# Antibody Fv substitutions against a Phytophthora core-binding domain protein

Target sequence: MEQSRYKPALVAFMSFKDGVNYPADMNFSEQARLNITSEQLCRWMNHRAYGSEQPTKDMKPTHARSSTLELYKKAISSFMPRLTIPWDNVRHEGNPTRSEAINQLIKTVKRFEVRREGVLSSARRSIEYCL

Starting Fv: VH: QVQLVQSGAEVKKPGASVKVSCKASGYTKKDPTIEWVRQAPRQGLEWMGEIFLVLGLTRLNQKFKDRVTMTRDTSTSTVYMELSSLRSEDTAVYYCARIWSYYSFDYWGQGTLVTVSS VL: DIVMTQTPLSLSVTPGQPASISCRSSQSLVNDFGENNVYWYLHKPGQPPQLLIYEAHYPASGVPDRFSGSGSGTDFTLKISRVEAEDVGVYYCMQAFTGPMTFGGGTKVEIK

This is the structural model for those sequences.
Amino acid sequence: MEQSRYKPALVAFMSFKDGVNYPADMNFSEQARLNITSEQLCRWMNHRAYGSEQPTKDMKPTHARSSTLELYKKAISSFMPRLTIPWDNVRHEGNPTRSEAINQLIKTVKRFEVRREGVLSSARRSIEYCL
Amino acid sequence: QVQLVQSGAEVKKPGASVKVSCKASGYTKKDPTIEWVRQAPRQGLEWMGEIFLVLGLTRLNQKFKDRVTMTRDTSTSTVYMELSSLRSEDTAVYYCARIWSYYSFDYWGQGTLVTVSS
Amino acid sequence: DIVMTQTPLSLSVTPGQPASISCRSSQSLVNDFGENNVYWYLHKPGQPPQLLIYEAHYPASGVPDRFSGSGSGTDFTLKISRVEAEDVGVYYCMQAFTGPMTFGGGTKVEIK
Repeated sequence: MEQSRYKPALVAFMSFKDGVNYPADMNFSEQARLNITSEQLCRWMNHRAYGSEQPTKDMKPTHARSSTLELYKKAISSFMPRLTIPWDNVRHEGNPTRSEAINQLIKTVKRFEVRREGVLSSARRSIEYCL
Repeated sequence: QVQLVQSGAEVKKPGASVKVSCKASGYTKKDPTIEWVRQAPRQGLEWMGEIFLVLGLTRLNQKFKDRVTMTRDTSTSTVYMELSSLRSEDTAVYYCARIWSYYSFDYWGQGTLVTVSS
Repeated sequence: DIVMTQTPLSLSVTPGQPASISCRSSQSLVNDFGENNVYWYLHKPGQPPQLLIYEAHYPASGVPDRFSGSGSGTDFTLKISRVEAEDVGVYYCMQAFTGPMTFGGGTKVEIK
């Protein structure tokens, strides 16, 4: 996996998470990368997809495509010290990109993209932001 | 309601220096890069450089070479842009801006007119 | 440096009519994730620049629905579906894909 292609995504996410702009060549320590949580990634991906970290039930994911979110998932995952370990929400351990919350977020965005009329039923969809 | 409040207008002679301040007021959750942009009369917008608030790094437009210095004072939430060896073509309105990459809003200061005349 | 070329240099528009502003970059502004690091600003007389469109396509907070952005790679367009008196000013595209950030030359929009 070529990490130089993926580093812009890590810098973008870490900048978002920490509330600062990091330069493109910023290096993050192993401990900083171990501290990343699935909830932080969900807030970031929600912002990329909806324009909001905590989208309301009425908001639609019209920004980033699901394929872009999958690429973000892959990119961030490549920097995780515990690459293959599934995420444990209770212990905050494992690879935070390998969580049900991330999978459901991306799936919801994809369903919106493929529906013929372009609208998901409000009764069927609940925008659950990551816990 | 975040505002960027800049220092007042200045009149300078050629060869002098000017230092414009830009103070963040109000609450903000995010501390993006502070950019400096100027507009000379009858000209478009021109990026001068940026300062990374957390790291203190600066990146400057090559056009200004060694004439521009940018600093910050984190205790007062203030950044400074100093332009030295002023020329008449440096007459412009100077703006600071907090720009967040890939985000739905930014913040701009009110502008500071710097007039360079003999 | 990336050159941003705007056309037209000025527009004189009848109120309620559409306007279209073009911006072309000297190199592609799309990253490996399909994102265009391009922004549109309006600079009204006596005010600082105002962000209208971020990432080429998305309206900034509080921007009316009549503003839209499109394009990818090197060619970008800002459209105003119905020009109003408050839309008068100079419009700039800006790239933040690589340093230095660069602006287009501007497009002055006036009411006829």

The target is a core-binding (CB) domain-containing protein from Phytophthora. Its site comprises a loop running from Gly19 to Pro23, a helical surface carrying Phe16, Trp44, His47 and Arg48, and a hydrophobic patch formed by Ala9, Leu71 and Tyr72. Numbering is sequential along each chain. All structures and binding effects here are computed rather than measured.

## Trial 1

Introducing heavy-chain Lys30→Asn and Val54→Met gives a predicted decline in binding, so the starting design remains the baseline. Lys30 only grazes target Phe16 and Gly19, while Val54 rests against target Val20. Methionine may fit there less well than compact valine, but the variant cannot be placed reliably enough to tell.

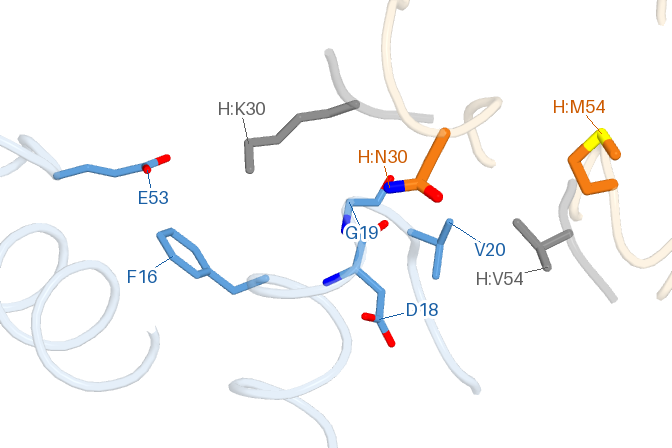
Heavy-chain Lys30→Asn and Val54→Met overlaid on the earlier pose, with old side chains gray, new ones orange, and target residues, including Phe16, Gly19 and Val20, blue. Only one of the repeated predictions is pictured each time, with dashes for its possible hydrogen bonds; the text follows the consensus of the predictions, so the two can differ.

## Trial 2

Modelled with the target, the variant carrying heavy-chain Asp31→Asn and light-chain Phe33→His appears a far weaker binder. It yields no dependable pose and is dropped. In the baseline, Asp31 bonds backbone to backbone with target Gly19, which asparagine could also do. Phe33 lies against target Ala9, Leu71, Tyr72 and Ala75, a hydrophobic surface that plausibly suits polar histidine poorly.

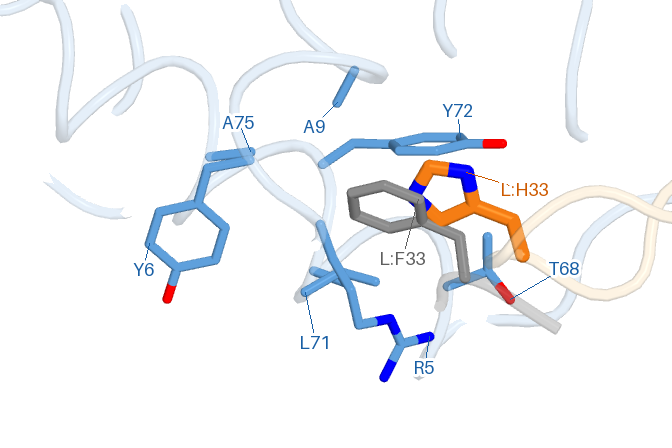
Light-chain Phe33→His with target Ala9, Leu71, Tyr72 and Ala75.

## Trial 3

Heavy-chain Pro32→Leu and Phe52→Leu with light-chain His57→Ser produce far tighter predicted binding than the baseline. All three carry forward.

Phe52 lies across target Asn21, Tyr22 and Pro23, whereas the smaller leucine meets target Val20. Position 32 only brushes the target before and after, and light-chain position 57 makes no lasting contact. Nearby, heavy-chain Lys29 gains a salt bridge to target Glu53, and heavy-chain Lys30 and Asp31 engage target Asp18, although heavy-chain Trp100 stops packing against target Ser15. Removing proline may let CDR-H1 settle against the target, but no substitution is tested alone.

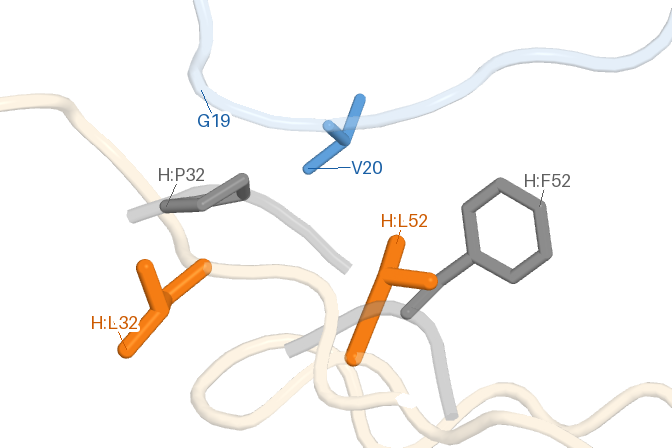
Heavy-chain Phe52→Leu and Pro32→Leu beside target Gly19 and Val20, with the old binder overlaid on the new pose.

## Trial 4

Versus the baseline, the design with heavy-chain Ile99→Ser and Ser101→Pro is predicted to bind better, and it becomes the new baseline.

Ser99 keeps the backbone hydrogen bond to target Asn21 and adds another through its hydroxyl, which isoleucine lacks. Pro101 trades a backbone bond to that asparagine for packing against target Phe16 and His47, and its ring may also stiffen CDR-H3. Heavy-chain Leu52 and Leu55 now reach target Tyr22, and heavy-chain Leu57 reaches target Pro23. Together these gains seem to outweigh hydrogen bonds lost from heavy-chain Glu35 and Trp100.

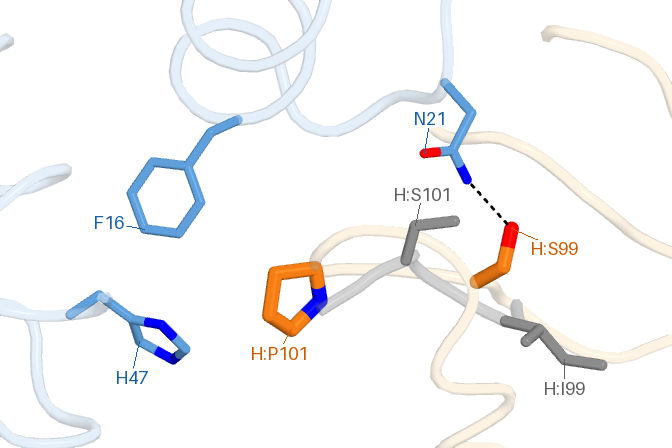
Heavy-chain Ile99→Ser and Ser101→Pro beside target Phe16, Asn21 and His47, with the old binder overlaid on the new pose.

## Trial 5

Introduce heavy-chain Asp31→His and light-chain Tyr58→Phe, and predicted binding falls sharply. The baseline stands. His31 touches target Asp18 and Val20 but loses the backbone bond to Asp18, and the salt bridge from heavy-chain Lys29 to target Glu53 disappears. Phe58 keeps contact with target His63 and adds Arg48 and Gly51. The extra packing apparently cannot replace the polar contacts.

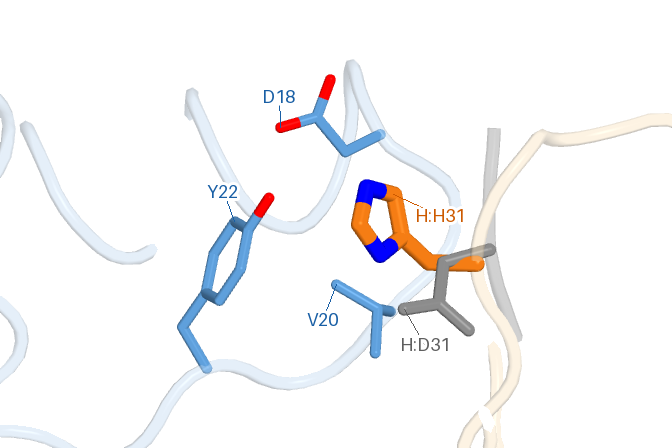
Heavy-chain Asp31→His with target Asp18, Val20 and Tyr22.

## Trial 6

With heavy-chain Leu52→Trp and light-chain Phe33→Ile, the modelled variant seems about equal as a binder, and the baseline is kept. Trp52 meets target Val20 and Tyr22, as leucine does. Ile33, still hydrophobic, retains target Ala9 and Tyr72 while exchanging Leu71 for Tyr6 and Pro8. Elsewhere, heavy-chain Thr33 gains a backbone bond to target Gly19 as heavy-chain Ser99 loses one to target Asn21, so gains and losses may cancel.

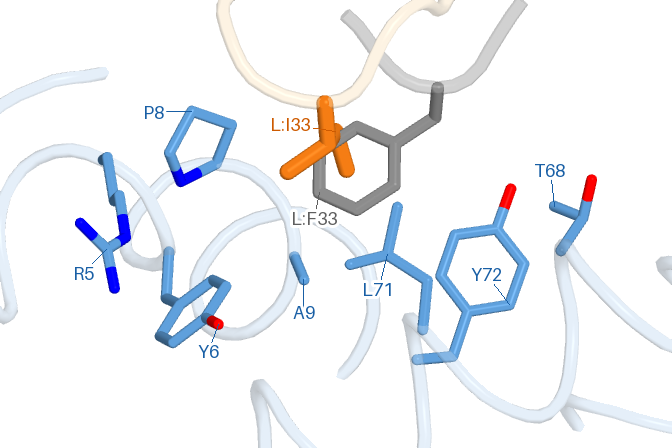
Light-chain Phe33→Ile with target Tyr6, Pro8, Ala9, Leu71 and Tyr72.

## Trial 7

Heavy-chain Lys29→Phe, Trp100→Ala and Tyr102→Pro produce far looser predicted binding than the baseline and are discarded. Uncharged Phe29 loses the salt bridge to target Glu53. Ala100 lacks the broad ring that covers target Phe16 and Gly19. Pro102, with neither a hydroxyl nor a backbone NH, gives up hydrogen bonds to target Asn21, Trp44 and Arg48. Any of these losses could contribute.

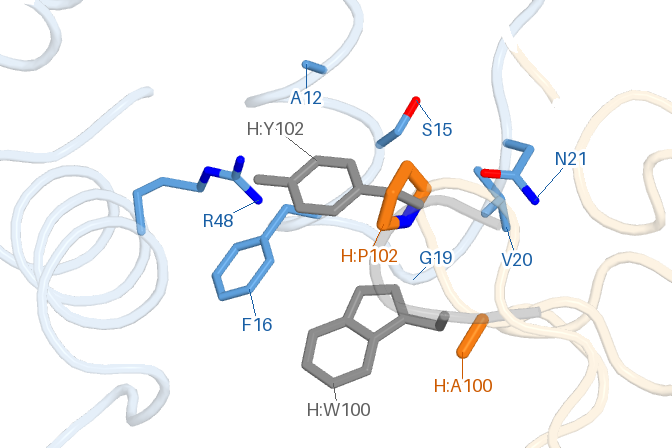
Heavy-chain Trp100→Ala and Tyr102→Pro with target Phe16, Gly19, Asn21 and Arg48.

## Trial 8

Versus the baseline, heavy-chain Leu52→Trp with light-chain Tyr58→Phe is expected to bind far worse, and neither is kept. Trp52 leaves target Val20 to lie along Asn21, Tyr22 and Pro23, while Phe58 again extends from target His63 to Arg48 and Gly51. CDR-H1 loses its links to target Asp18 and Glu53. Since Trp52 is tolerated in trial 6, suspicion falls on Phe58, although the tryptophan also sits differently here.

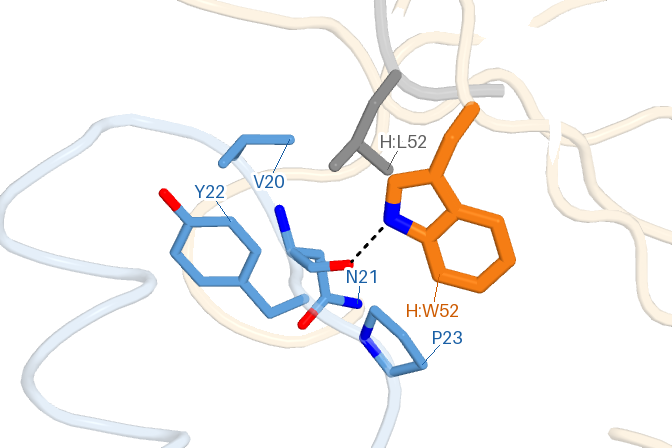
Heavy-chain Leu52→Trp with target Val20, Asn21, Tyr22 and Pro23.

## Trial 9

Introducing light-chain Asp32→Tyr, Glu35→Phe and Tyr58→Asn lowers computed binding, leaving the baseline in place. Where Asp32 only skims target Leu71, Tyr32 engages target Arg5, Tyr6 and Leu71. Asn58 stays against target His63 and adds a hydrogen bond. Phe35 touches target Ala12, Arg48 and Tyr72 but forfeits glutamate's salt bridge to Arg48 and hydrogen bond to Tyr72, possibly costing more than the new contacts return.

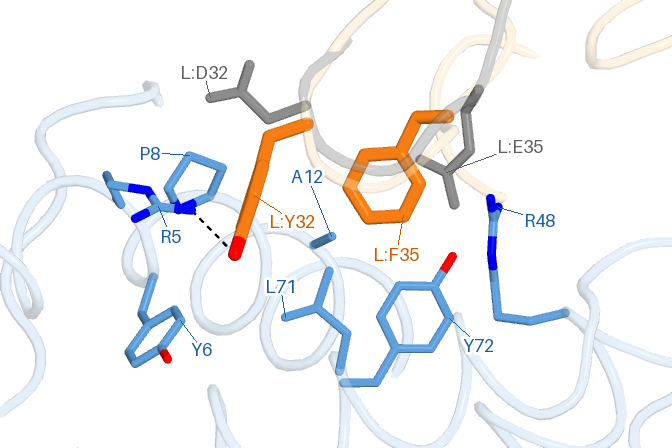
Light-chain Asp32→Tyr and Glu35→Phe with target Arg5, Arg48, Leu71 and Tyr72.

## Trial 10

The variant combining heavy-chain Tyr102→Phe with light-chain Phe33→Ile and Tyr58→Phe is modelled as a far weaker binder and is set aside. Its pose is too uncertain to show whether Ile33 still meets the hydrophobic patch or Phe58 meets target His63. Phe102 lacks the hydroxyl that bonds to target Trp44 and Arg48, a plausible cost, though Phe58 also recurs from two earlier steep declines.

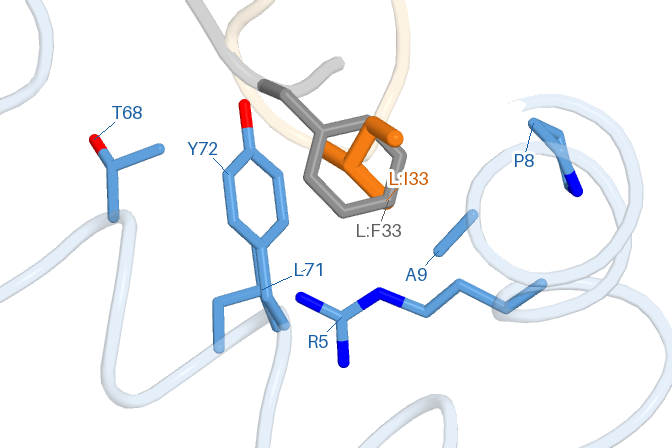
Light-chain Phe33→Ile with target Ala9, Leu71 and Tyr72.

## Trial 11

Heavy-chain Tyr103→Gln and light-chain Phe33→Ile produce much looser computed binding than the baseline, which is retained. Ile33 preserves contact with target Ala9, Leu71 and Tyr72. Tyr103 rests against target Asn21, but glutamine finds no stable partner, and neighbouring heavy-chain Tyr102 loses its bond to target Arg48. The ring at 103 may help position CDR-H3.

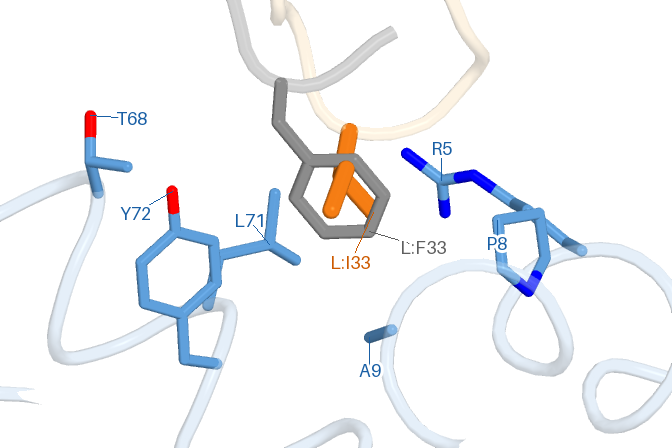
Light-chain Phe33→Ile with target Pro8, Ala9, Leu71 and Tyr72.

## Trial 12

Versus the baseline, heavy-chain Thr33→Arg with light-chain Tyr54→Asp is predicted to bind far worse, and both are dropped. Thr33 hydrogen-bonds to the backbone of target Asn21, and framework Tyr54 leans on target His47. Arginine may crowd the loop, and aspartate removes an aromatic face, but without a trustworthy pose both explanations remain conjecture.

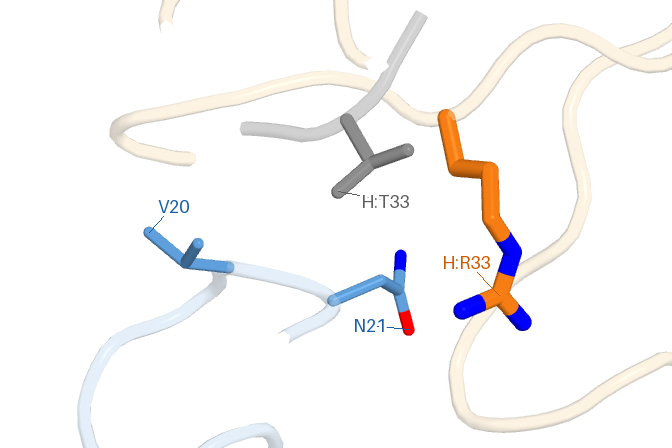
Heavy-chain Thr33→Arg with target Val20 and Asn21.

## Trial 13

Introduce heavy-chain Leu57→Ile and Tyr103→Lys with light-chain Phe33→Ile, and predicted binding declines. The baseline stays. Ile57 still meets target Pro23, and Lys103 still meets target Asn21, perhaps using its long aliphatic stem in place of the ring. Ile33 keeps target Ala9 and Tyr72 but loses Leu71, and heavy-chain Tyr102 loses its bond to target Trp44. These modest changes do not single out a cause.

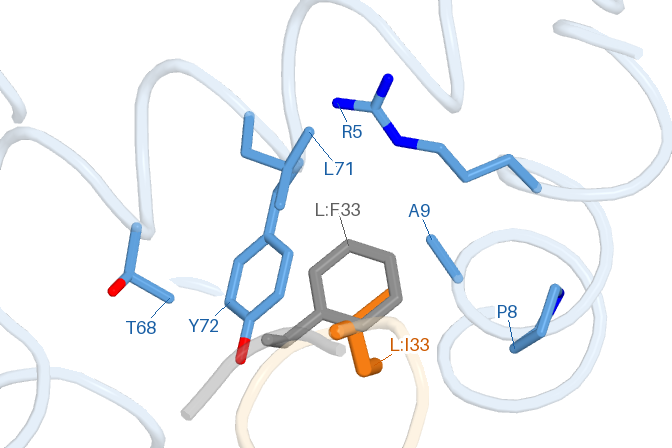
Light-chain Phe33→Ile with target Ala9, Thr68, Leu71 and Tyr72.

## Trial 14

Modelled in the complex, the heavy-chain Leu52→Tyr and Ser99→Asn variant appears a far weaker binder and is not kept. Tyr52 retains leucine's packing and adds bonds to the backbone of target Asn21 and Tyr22, while Asn99 preserves both bonds to target Asn21. However, heavy-chain Pro101 loses target His47, and heavy-chain Tyr102 loses bonds to target Asn21 and Arg48. The larger side chains may displace CDR-H3.

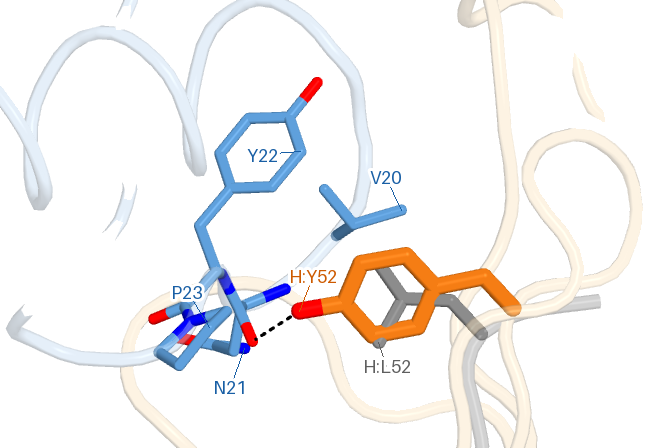
Heavy-chain Leu52→Tyr with target Val20, Asn21, Tyr22 and Pro23.

## Final design and what the target favors

The best design comes from trial 4 and is predicted to bind far better than the start, with a confidently modelled interface. It carries heavy-chain Pro32→Leu, Phe52→Leu, Ile99→Ser and Ser101→Pro, plus light-chain His57→Ser.

Final Fv: VH: QVQLVQSGAEVKKPGASVKVSCKASGYTKKDLTIEWVRQAPRQGLEWMGEILLVLGLTRLNQKFKDRVTMTRDTSTSTVYMELSSLRSEDTAVYYCARSWPYYSFDYWGQGTLVTVSS VL: DIVMTQTPLSLSVTPGQPASISCRSSQSLVNDFGENNVYWYLHKPGQPPQLLIYEASYPASGVPDRFSGSGSGTDFTLKISRVEAEDVGVYYCMQAFTGPMTFGGGTKVEIK

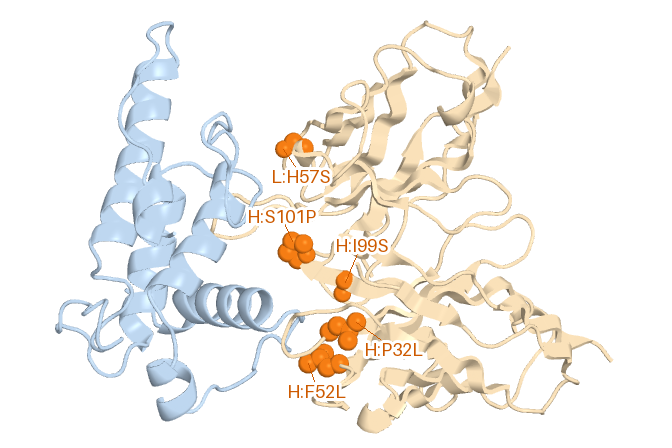
The final complex, with the target pale blue, the binder pale orange, and side chains that differ from the start as orange spheres.

The predictions favor small hydrogen-bonding residues, heavy-chain Thr33 and Ser99, at target Asn21, with heavy-chain leucines 52, 55 and 57 covering the surrounding loop. They favor rings along CDR-H3: Trp100 and Pro101 against target Phe16, Tyr102 bonding to target Trp44 and Arg48, and Tyr103 against target Asn21. The preferred design also matches charges, pairing light-chain Glu35 and Glu55 with target Arg48, and heavy-chain Lys29 with target Glu53. On the light chain, it keeps a hydrophobic residue at 33 and tyrosines at 54 and 58.

Because substitutions come in groups, each preference is an inference. The predictions argue against exchanging salt bridges for hydrophobic packing, removing CDR-H3 aromatics, or enlarging the small residues at target Asn21, and every variant with light-chain Phe58 fares far worse. They favor judging a substitution across the whole interface, since contacts gained locally often accompany hydrogen bonds lost elsewhere.